Our target is TusC, a subunit of a sulfurtransferase complex from Alteromonadaceae, and our binder is a 69-residue miniprotein. Every structure and outcome here is computed, and none is measured.

The target: MNPYLLIITCRPPYHSSSDIDAFEAALAASNVGLEVKFLFKDDGILQLLPSQAPEHIHHKNTFKKLSALPLFDVSDIFVCHHSVRERDIVLAAPDDSTLNWQMLDKAAVVALIQSASNVLVF

The starting design: QPPDHILRLDAGSPAGRRVVRFLIRELRRLRREKEEQGMSKEEVQARLDEIFAAASEFLAELEREEAAQ

The predicted pose of the binder on its target:
Amino acid sequence: MNPYLLIITCRPPYHSSSDIDAFEAALAASNVGLEVKFLFKDDGILQLLPSQAPEHIHHKNTFKKLSALPLFDVSDIFVCHHSVRERDIVLAAPDDSTLNWQMLDKAAVVALIQSASNVLVF
Amino acid sequence: QPPDHILRLDAGSPAGRRVVRFLIRELRRLRREKEEQGMSKEEVQARLDEIFAAASEFLAELEREEAAQ
């Protein structure tokens, strides 16, 4: 069993720096040589919505920024299905984006957390 | 069994922002040390565990200070 760091991002992209911090932590950990798994949960799934009304040019590429994760060897990317259904929203399809992810049900999310060597929740 | 290896960071709070900055700084420092010294996977993991423990203790200290106000 390979140990891994789990990063869970739980906040929307325009509320605080939490989305940026989760991304930076994932890159920093991967650059050290750690296996990193990245999970969008709760309001964090809102980071995966297309920008509808970007008020700042620097923020309109949040979705594009997240697409860089695989380039830095963070390829295990997951989305909490319960969080999506609870909010009744439609995410961009993975095959239409530069970011691929796997939907996990509640049991799979619990297993992902339980198996991690360390978990960071942003 | 509750996981004892979870660190919850709220960058919207002053305490959370300080711990996030500490954590990222320590990870970047570890990368530089690994590149300069050629650390094994086991050595990197041990340092990560130390960094994680230090971050957890730092957050606990900050929360204790807030509770004492």

The binder lays a strand along the target's C-terminal strand, pairing backbones with Val119 and Val121. Its first helix rests against the target's helix around Glu24, Ala28 and Val32, and its second helix reaches the target's Val32, Leu34, Asn118 and Leu120. This design is our first reference, the one to beat.

## Variant 1

Consider Gln1Arg + Asp10Ala + Val44Ser + Phe52Leu. Gln1 grazes the target's Gln114, Asp10 forms a salt bridge with its Arg11, Val44 rests on its Val32, and Phe52 on its Asn118 and Leu120. The set is predicted to worsen binding greatly. Arg1 remains peripheral and Leu52 keeps the same partners, but the salt bridge disappears and Ser44 hardly reaches the target. Either loss could matter.

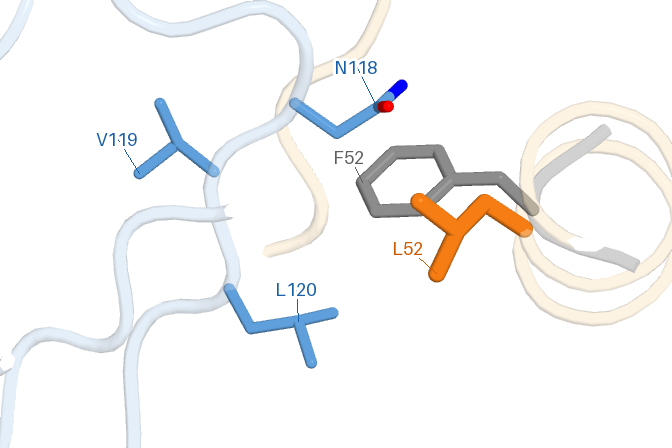
Phe52Leu near Asn118, Val119 and Leu120, with the old side chain gray, the new one orange and target residues blue. Here and below, any dashes link polar atoms that lie close in one sampled model; the text follows the consensus of the predictions, so the two can differ.

## Variant 2

In Leu9Gln + Ala11Thr + Leu30Phe + Lys34Ser, the old residues respectively contact the target's Val121 and Phe122, its Ser18, its Val32, and the Val32 backbone. Predicted binding trails the reference by far. No reliable pose emerges, so we have no new contacts to read. A polar group at position 9 is one suspect among the four.

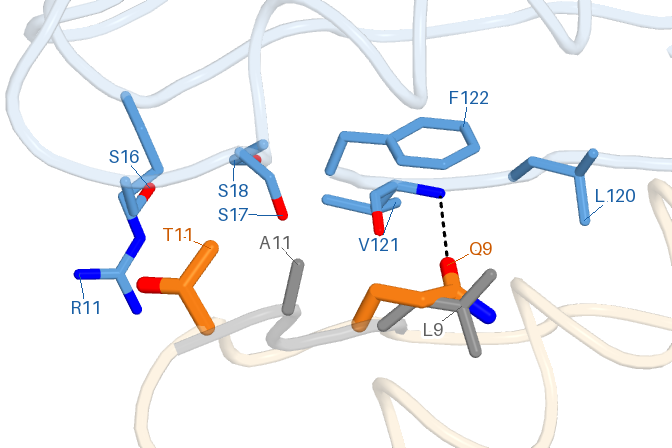
Leu9Gln and Ala11Thr near the target's Arg11, Ser18, Val121 and Phe122.

## Variant 3

Ile24Asp replaces a residue that only brushes the target's Asp21, Glu24 and Ala25. The model says the interface holds up about as well. The aspartate makes no lasting contact, and the binder's Val20 loses Phe122. In this pose, position 24 seems peripheral enough to accept a charge.

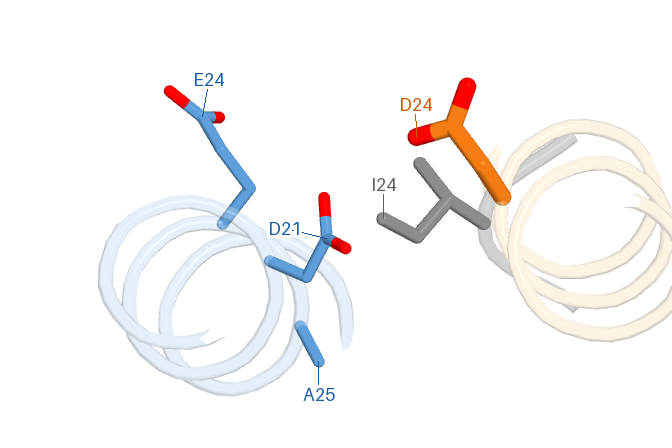
Ile24Asp near the target's Asp21, Glu24 and Ala25.

## Variant 4

Now take Arg31Ala, where the arginine lies against the target's Asn31 and Val32. The edit is expected to leave binding essentially alone. Alanine reaches both partners, suggesting that the long, charged end adds little.

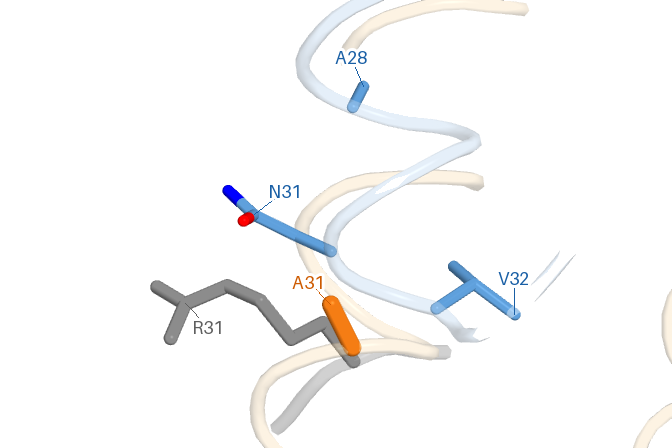
Arg31Ala near the target's Ala28, Asn31 and Val32.

## Variant 5

Leu30Ile alters a side chain resting on the target's Val32. Predicted binding surpasses the reference, and we carry the edit forward. Isoleucine keeps that partner. Elsewhere, the binder's Arg17 gains a hydrogen bond to Ser17, while its His5 loses one to Ala116. Branching closer to the backbone may fit the valine better.

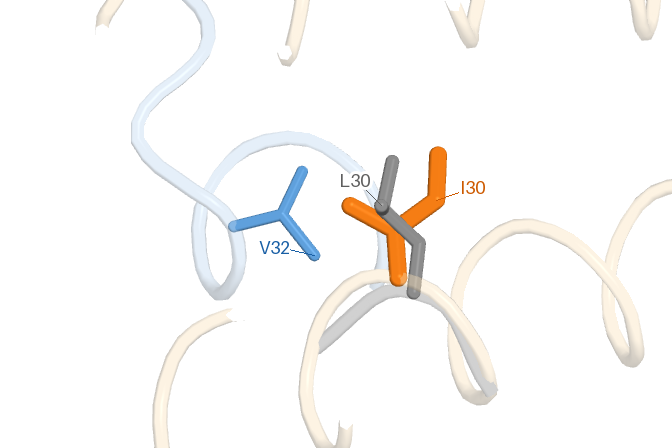
Leu30Ile beside the target's Val32.

## Variant 6

Arg8Tyr sits on the binder's strand, where arginine leans on the target's Val121. The model says the interface strengthens, so this becomes the reference. Tyrosine also covers Val121, although the binder's Leu23 loses Leu120. An aromatic ring suits a strand and probably covers the valine better than a flexible, charged chain.

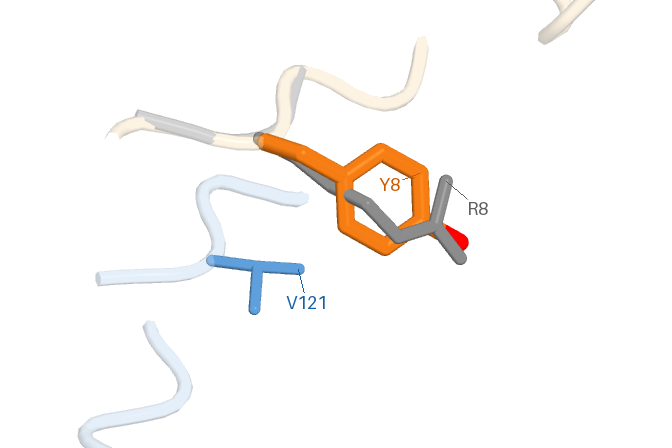
Arg8Tyr beside the target's Val121.

## Variant 7

Consider Leu7Ile. Leu7 pairs backbones with the target's Val119 and Val121 and nestles against Leu120. The swap is predicted to worsen binding sharply. These contacts survive, and the binder's His5 gains a hydrogen bond to Ile113, but its second helix loses contacts with Leu34 and Asn118. The altered branching may nudge that helix out of place.

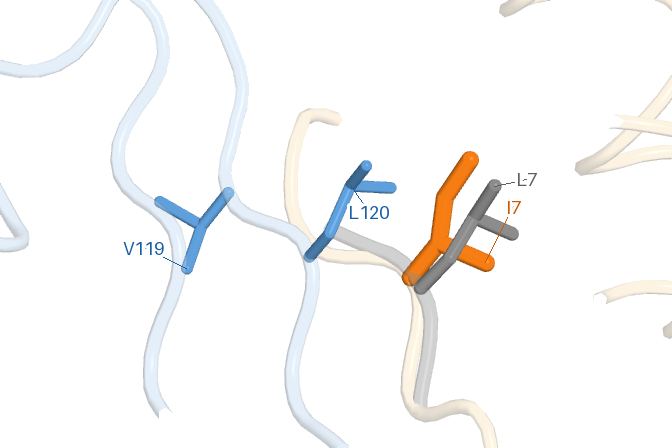
Leu7Ile beside the target's Val119 and Leu120.

## Variant 8

Val20Leu changes a first-helix residue touching the target's Asp21 and Phe122. Computed binding falls far behind the reference. Leucine has the same partners, so the contacts offer no explanation, though the larger side chain may be cramped.

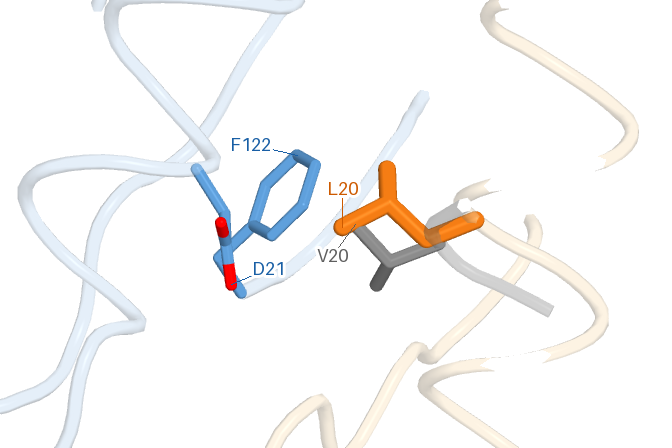
Val20Leu beside the target's Asp21 and Phe122.

## Variant 9

Gly12Ala lies in the loop after the strand, where glycine skims the target's Ser16. The model finds the interface about as strong as before. Alanine makes no persistent contact, and the binder's Leu23 regains Leu120. The loop apparently has room for a methyl group.

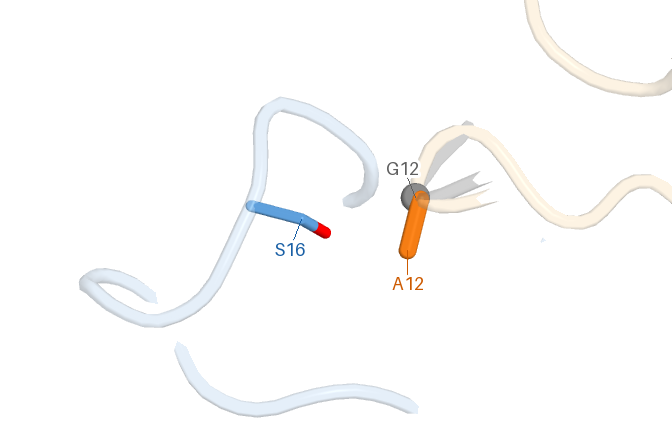
Gly12Ala near the target's Ser16.

## Variant 10

Next comes Gln1Ser + Ile6Gln + Ala11Met + Arg31His. Gln1 has no regular partner, Ile6 rests on the target's Val119, Ala11 grazes its Ser17, Ser18 and Asp21, and Arg31 meets its Asn31 and Val32. The combination is predicted to improve binding, and all four edits enter the reference.

The pose shifts, with the strand sliding by two residues so that the binder's Leu7 pairs with Ser117 and Val119. Met11 now pairs with Val121 and lies against it and Phe122. Gln6 keeps Val119 and hydrogen-bonds to the backbone of Ile113 and Ala116. His31 retains only Asn31, and Ser1 stays free. Methionine plausibly anchors the new alignment on a hydrophobic patch, but no edit can be credited alone.

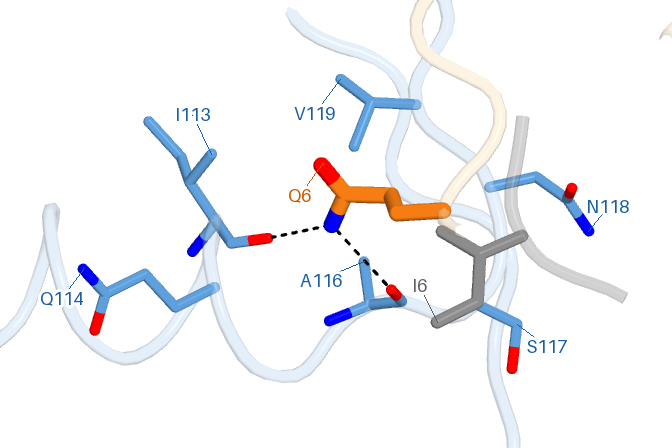
Ile6Gln near the target's Ile113, Ala116 and Val119, with the old binder laid onto the new pose.

## Variant 11

Ile24Tyr revisits position 24, which now rests on the target's Ala25. Predicted binding is far below the reference. Tyrosine contacts the target's Glu24, Ala25 and Ala28 and hydrogen-bonds to its Asp21 backbone. However, the binder's Arg28 loses its salt bridge to Glu24, and Leu7 its pairing with Ser117. Aspartate was tolerated in the earlier pose, so bulk may be the trouble.

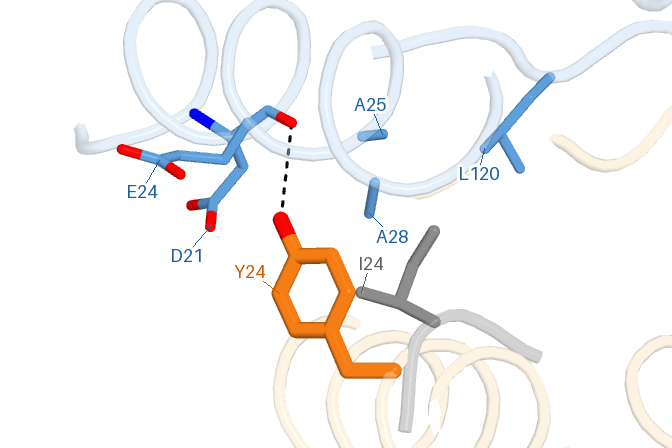
Ile24Tyr near the target's Asp21, Glu24, Ala25 and Ala28.

## Variant 12

In Gln6Lys + Asp10Glu + Arg28Gln + Lys34Asn, Gln6 holds the target's Ile113, Ala116 and Val119, Asp10 touches its Val121, Arg28 bridges to its Glu24, and Lys34 brushes its Asn31. The model says the interface weakens greatly. Lys6 trades glutamine's contacts for backbone pairing with Ser117, Glu10 keeps Val121, and Asn34 has no stable partner. Gln28 cannot form the salt bridge, a possible but unisolated cause.

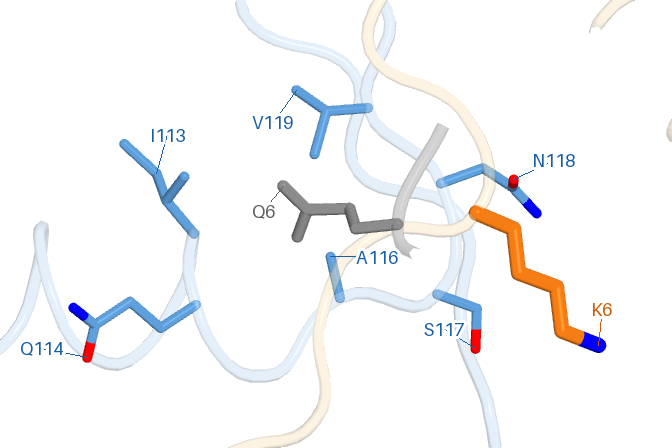
Gln6Lys near the target's Ile113, Ala116, Ser117 and Val119.

## Variant 13

Consider Ile30Thr, at the residue resting on the target's Val32. It is expected to make little difference to binding. Threonine keeps the contact and, like isoleucine, branches at its first side-chain carbon. Shape may therefore count for more than hydrophobicity here.

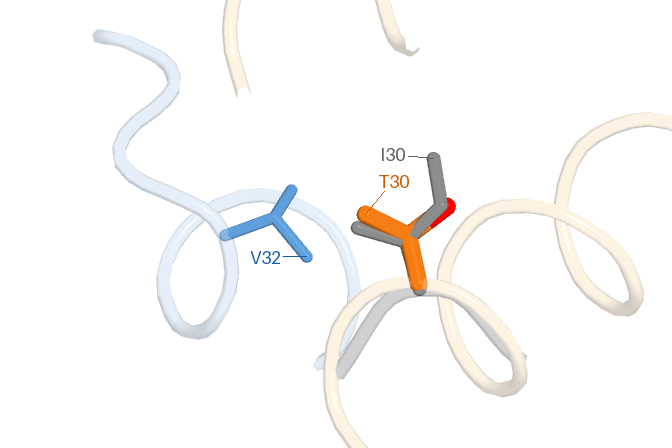
Ile30Thr beside the target's Val32.

## Variant 14

Now we have Gln6Arg + Tyr8Arg + Leu27Ala + Phe52Met. Gln6 meets the target's Ile113, Ala116 and Val119, Tyr8 its Val119 and Val121, Leu27 its Ala28 and Ala29, and Phe52 its Leu34 and Asn118. Predicted binding lags the reference badly, and the model settles on no dependable pose. Undoing the favorable tyrosine edit while trimming hydrophobic surface on both helices may be too much.

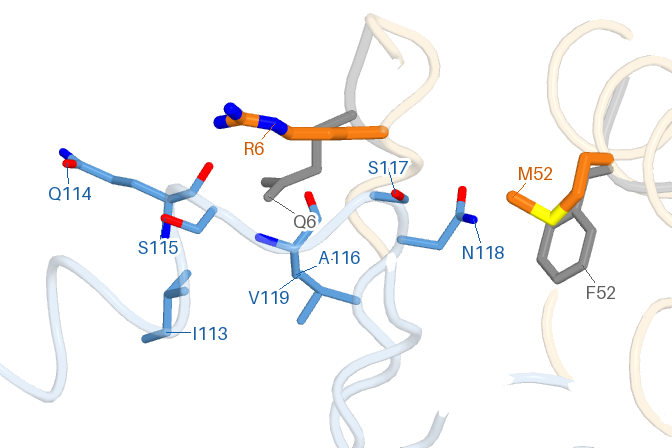
Gln6Arg and Phe52Met near the target's Ile113 through Val119, with the variant laid onto the earlier design's pose.

## Variant 15

Pro2Glu + Leu7Ile + Tyr8Val + Leu9Met changes a free proline and three paired strand residues. Leu7 touches the target's Asn118, Tyr8 its Val119 and Val121, and Leu9 its Leu120. The modelled interface is much weaker. Backbone pairing persists, Glu2 stays free and Met9 keeps Leu120, but Ile7 loses Asn118, and both Val8 and the binder's Asp10 lose Val121. Pairing alone seems insufficient without well-fitted side chains.

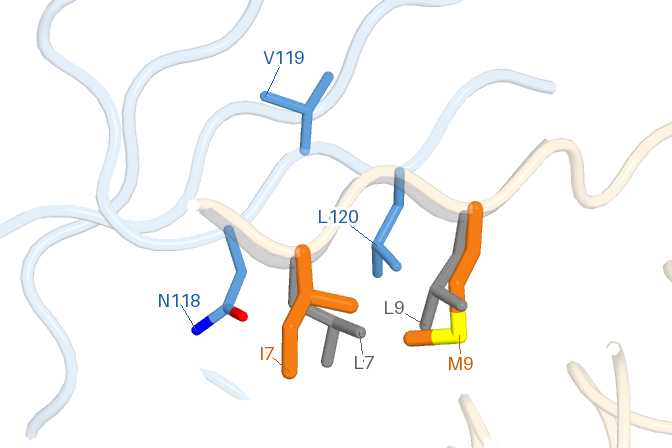
Leu9Met and Leu7Ile beside the target's Asn118, Val119 and Leu120.

## Variant 16

Take Leu7Lys + Asp10Tyr + Ile24Thr + Arg28Met. Leu7 pairs with the target's Ser117 and Val119, while the others meet its Val121, Ala25 and Glu24, respectively. The set is predicted to worsen binding markedly. Lys7 abandons the pairing and bonds to the backbone of Ile113, Gln114 and Ala116, while the binder's Gln6 loses its hold. Tyr10 keeps Val121, but Thr24 and Met28 disengage. Disruption at both strand and helix probably contributes.

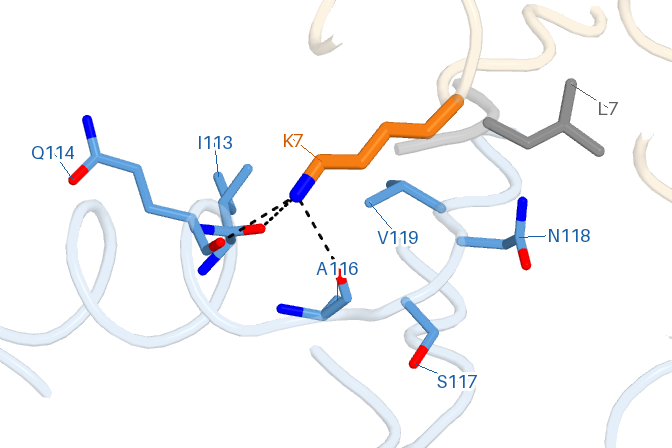
Leu7Lys near the target's Ile113, Gln114, Ala116, Ser117 and Val119.

## Variant 17

His31Asn replaces a histidine lying against the target's Asn31. Predicted binding resembles the reference. The new side chain moves to Val32, and the binder's Lys34 gains a hydrogen bond to the target's Asn31 backbone, while Leu7 loses Ser117 and Leu27 loses Ala28. As with alanine earlier, this position appears permissive.

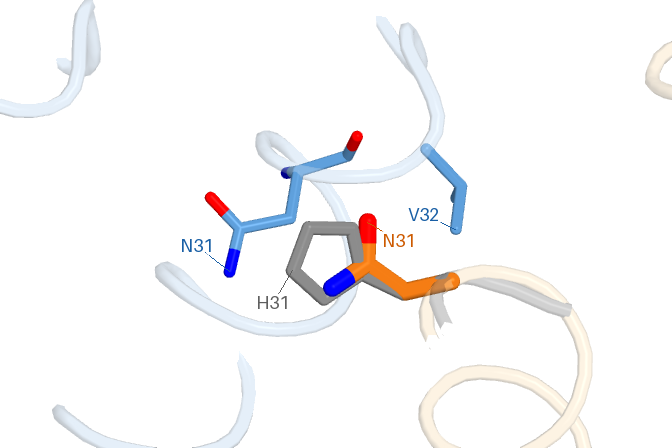
His31Asn beside the target's Asn31 and Val32.

## Variant 18

Leu9Gln now appears alone. Leu9 pairs with the target's Val119 and Val121 and sits against Leu120. The model says the interface weakens severely. Glutamine keeps these contacts, though the binder's Leu7 loses Ser117 and its Asp10 loses Val121. Burying a polar amide against leucine is probably costly, which may also help explain variant 2.

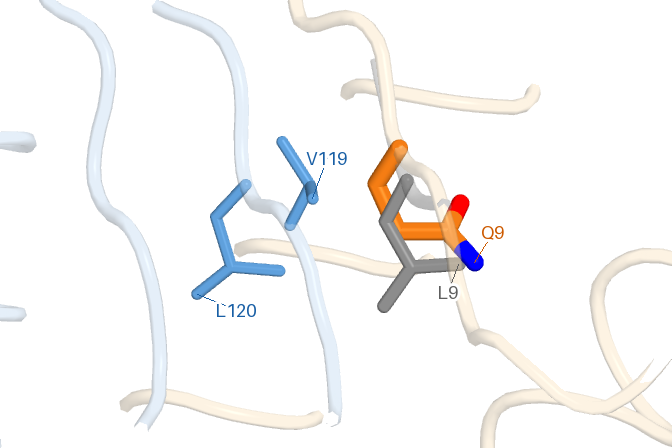
Leu9Gln beside the target's Val119 and Leu120.

## Variant 19

Consider Gln6Asp, where glutamine bonds to the target's Ile113 and Ala116 backbone and touches Val119. The edit is predicted to leave binding about level. Asp6 instead pairs backbones with Ser117, while the binder's Leu7 exchanges Ser117 for a hydrogen bond to Asn118. Glutamine's hydrogen bonds thus seem replaceable.

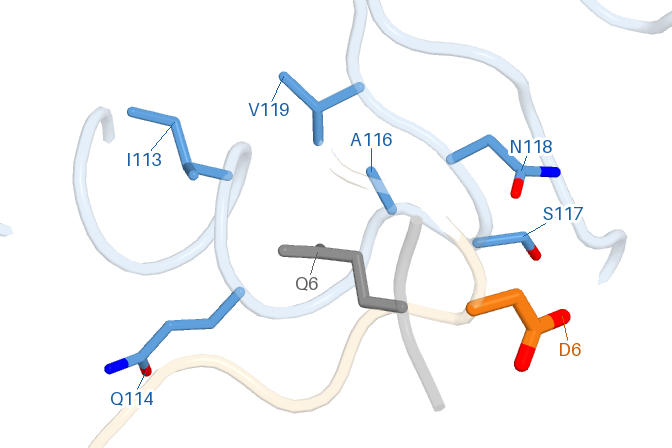
Gln6Asp near the target's Ile113, Ala116, Ser117 and Val119.

## What the target wants

The best design is variant 10, carrying Gln1Ser + Ile6Gln + Arg8Tyr + Ala11Met + Leu30Ile + Arg31His. It is predicted to bind far better than the start, with a confidently modelled interface.

Its sequence: SPPDHQLYLDMGSPAGRRVVRFLIRELRRIHREKEEQGMSKEEVQARLDEIFAAASEFLAELEREEAAQ

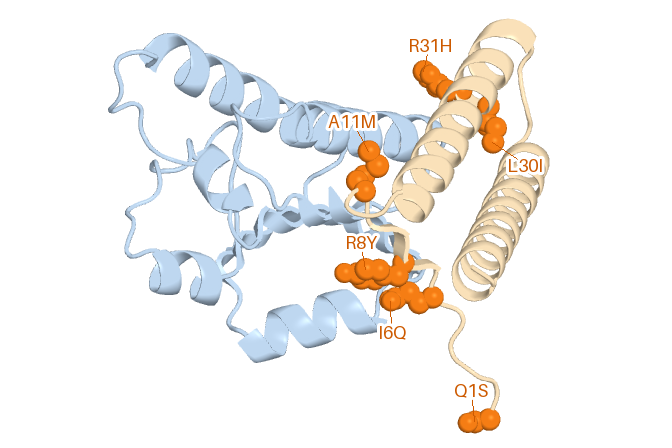
The final complex, with the target pale blue, the binder pale orange and side chains that differ from the start as orange spheres.

The predictions favor a binder strand paired along the target's Ser117 to Val121, with closely fitted side chains: leucine at 7, a hydrophobic residue at 9 against Leu120, and tyrosine at 8 over Val119 and Val121. Methionine at 11 covers Val121 and Phe122, although its contribution is not isolated.

On the binder's first helix, they favor a compact valine at 20 by Phe122 and a beta-branched residue at 30 against Val32. Leu23, Leu27, Leu48 and Phe52 complete the hydrophobic face, and Arg28 bridges to the target's Glu24, but none of these is tested alone. Positions 6, 12 and 31 tolerate some change.

The edits to avoid, by these predictions, are isoleucine at 7, glutamine at 9, and added bulk at 20 or 24, even where the original contacts appear to survive.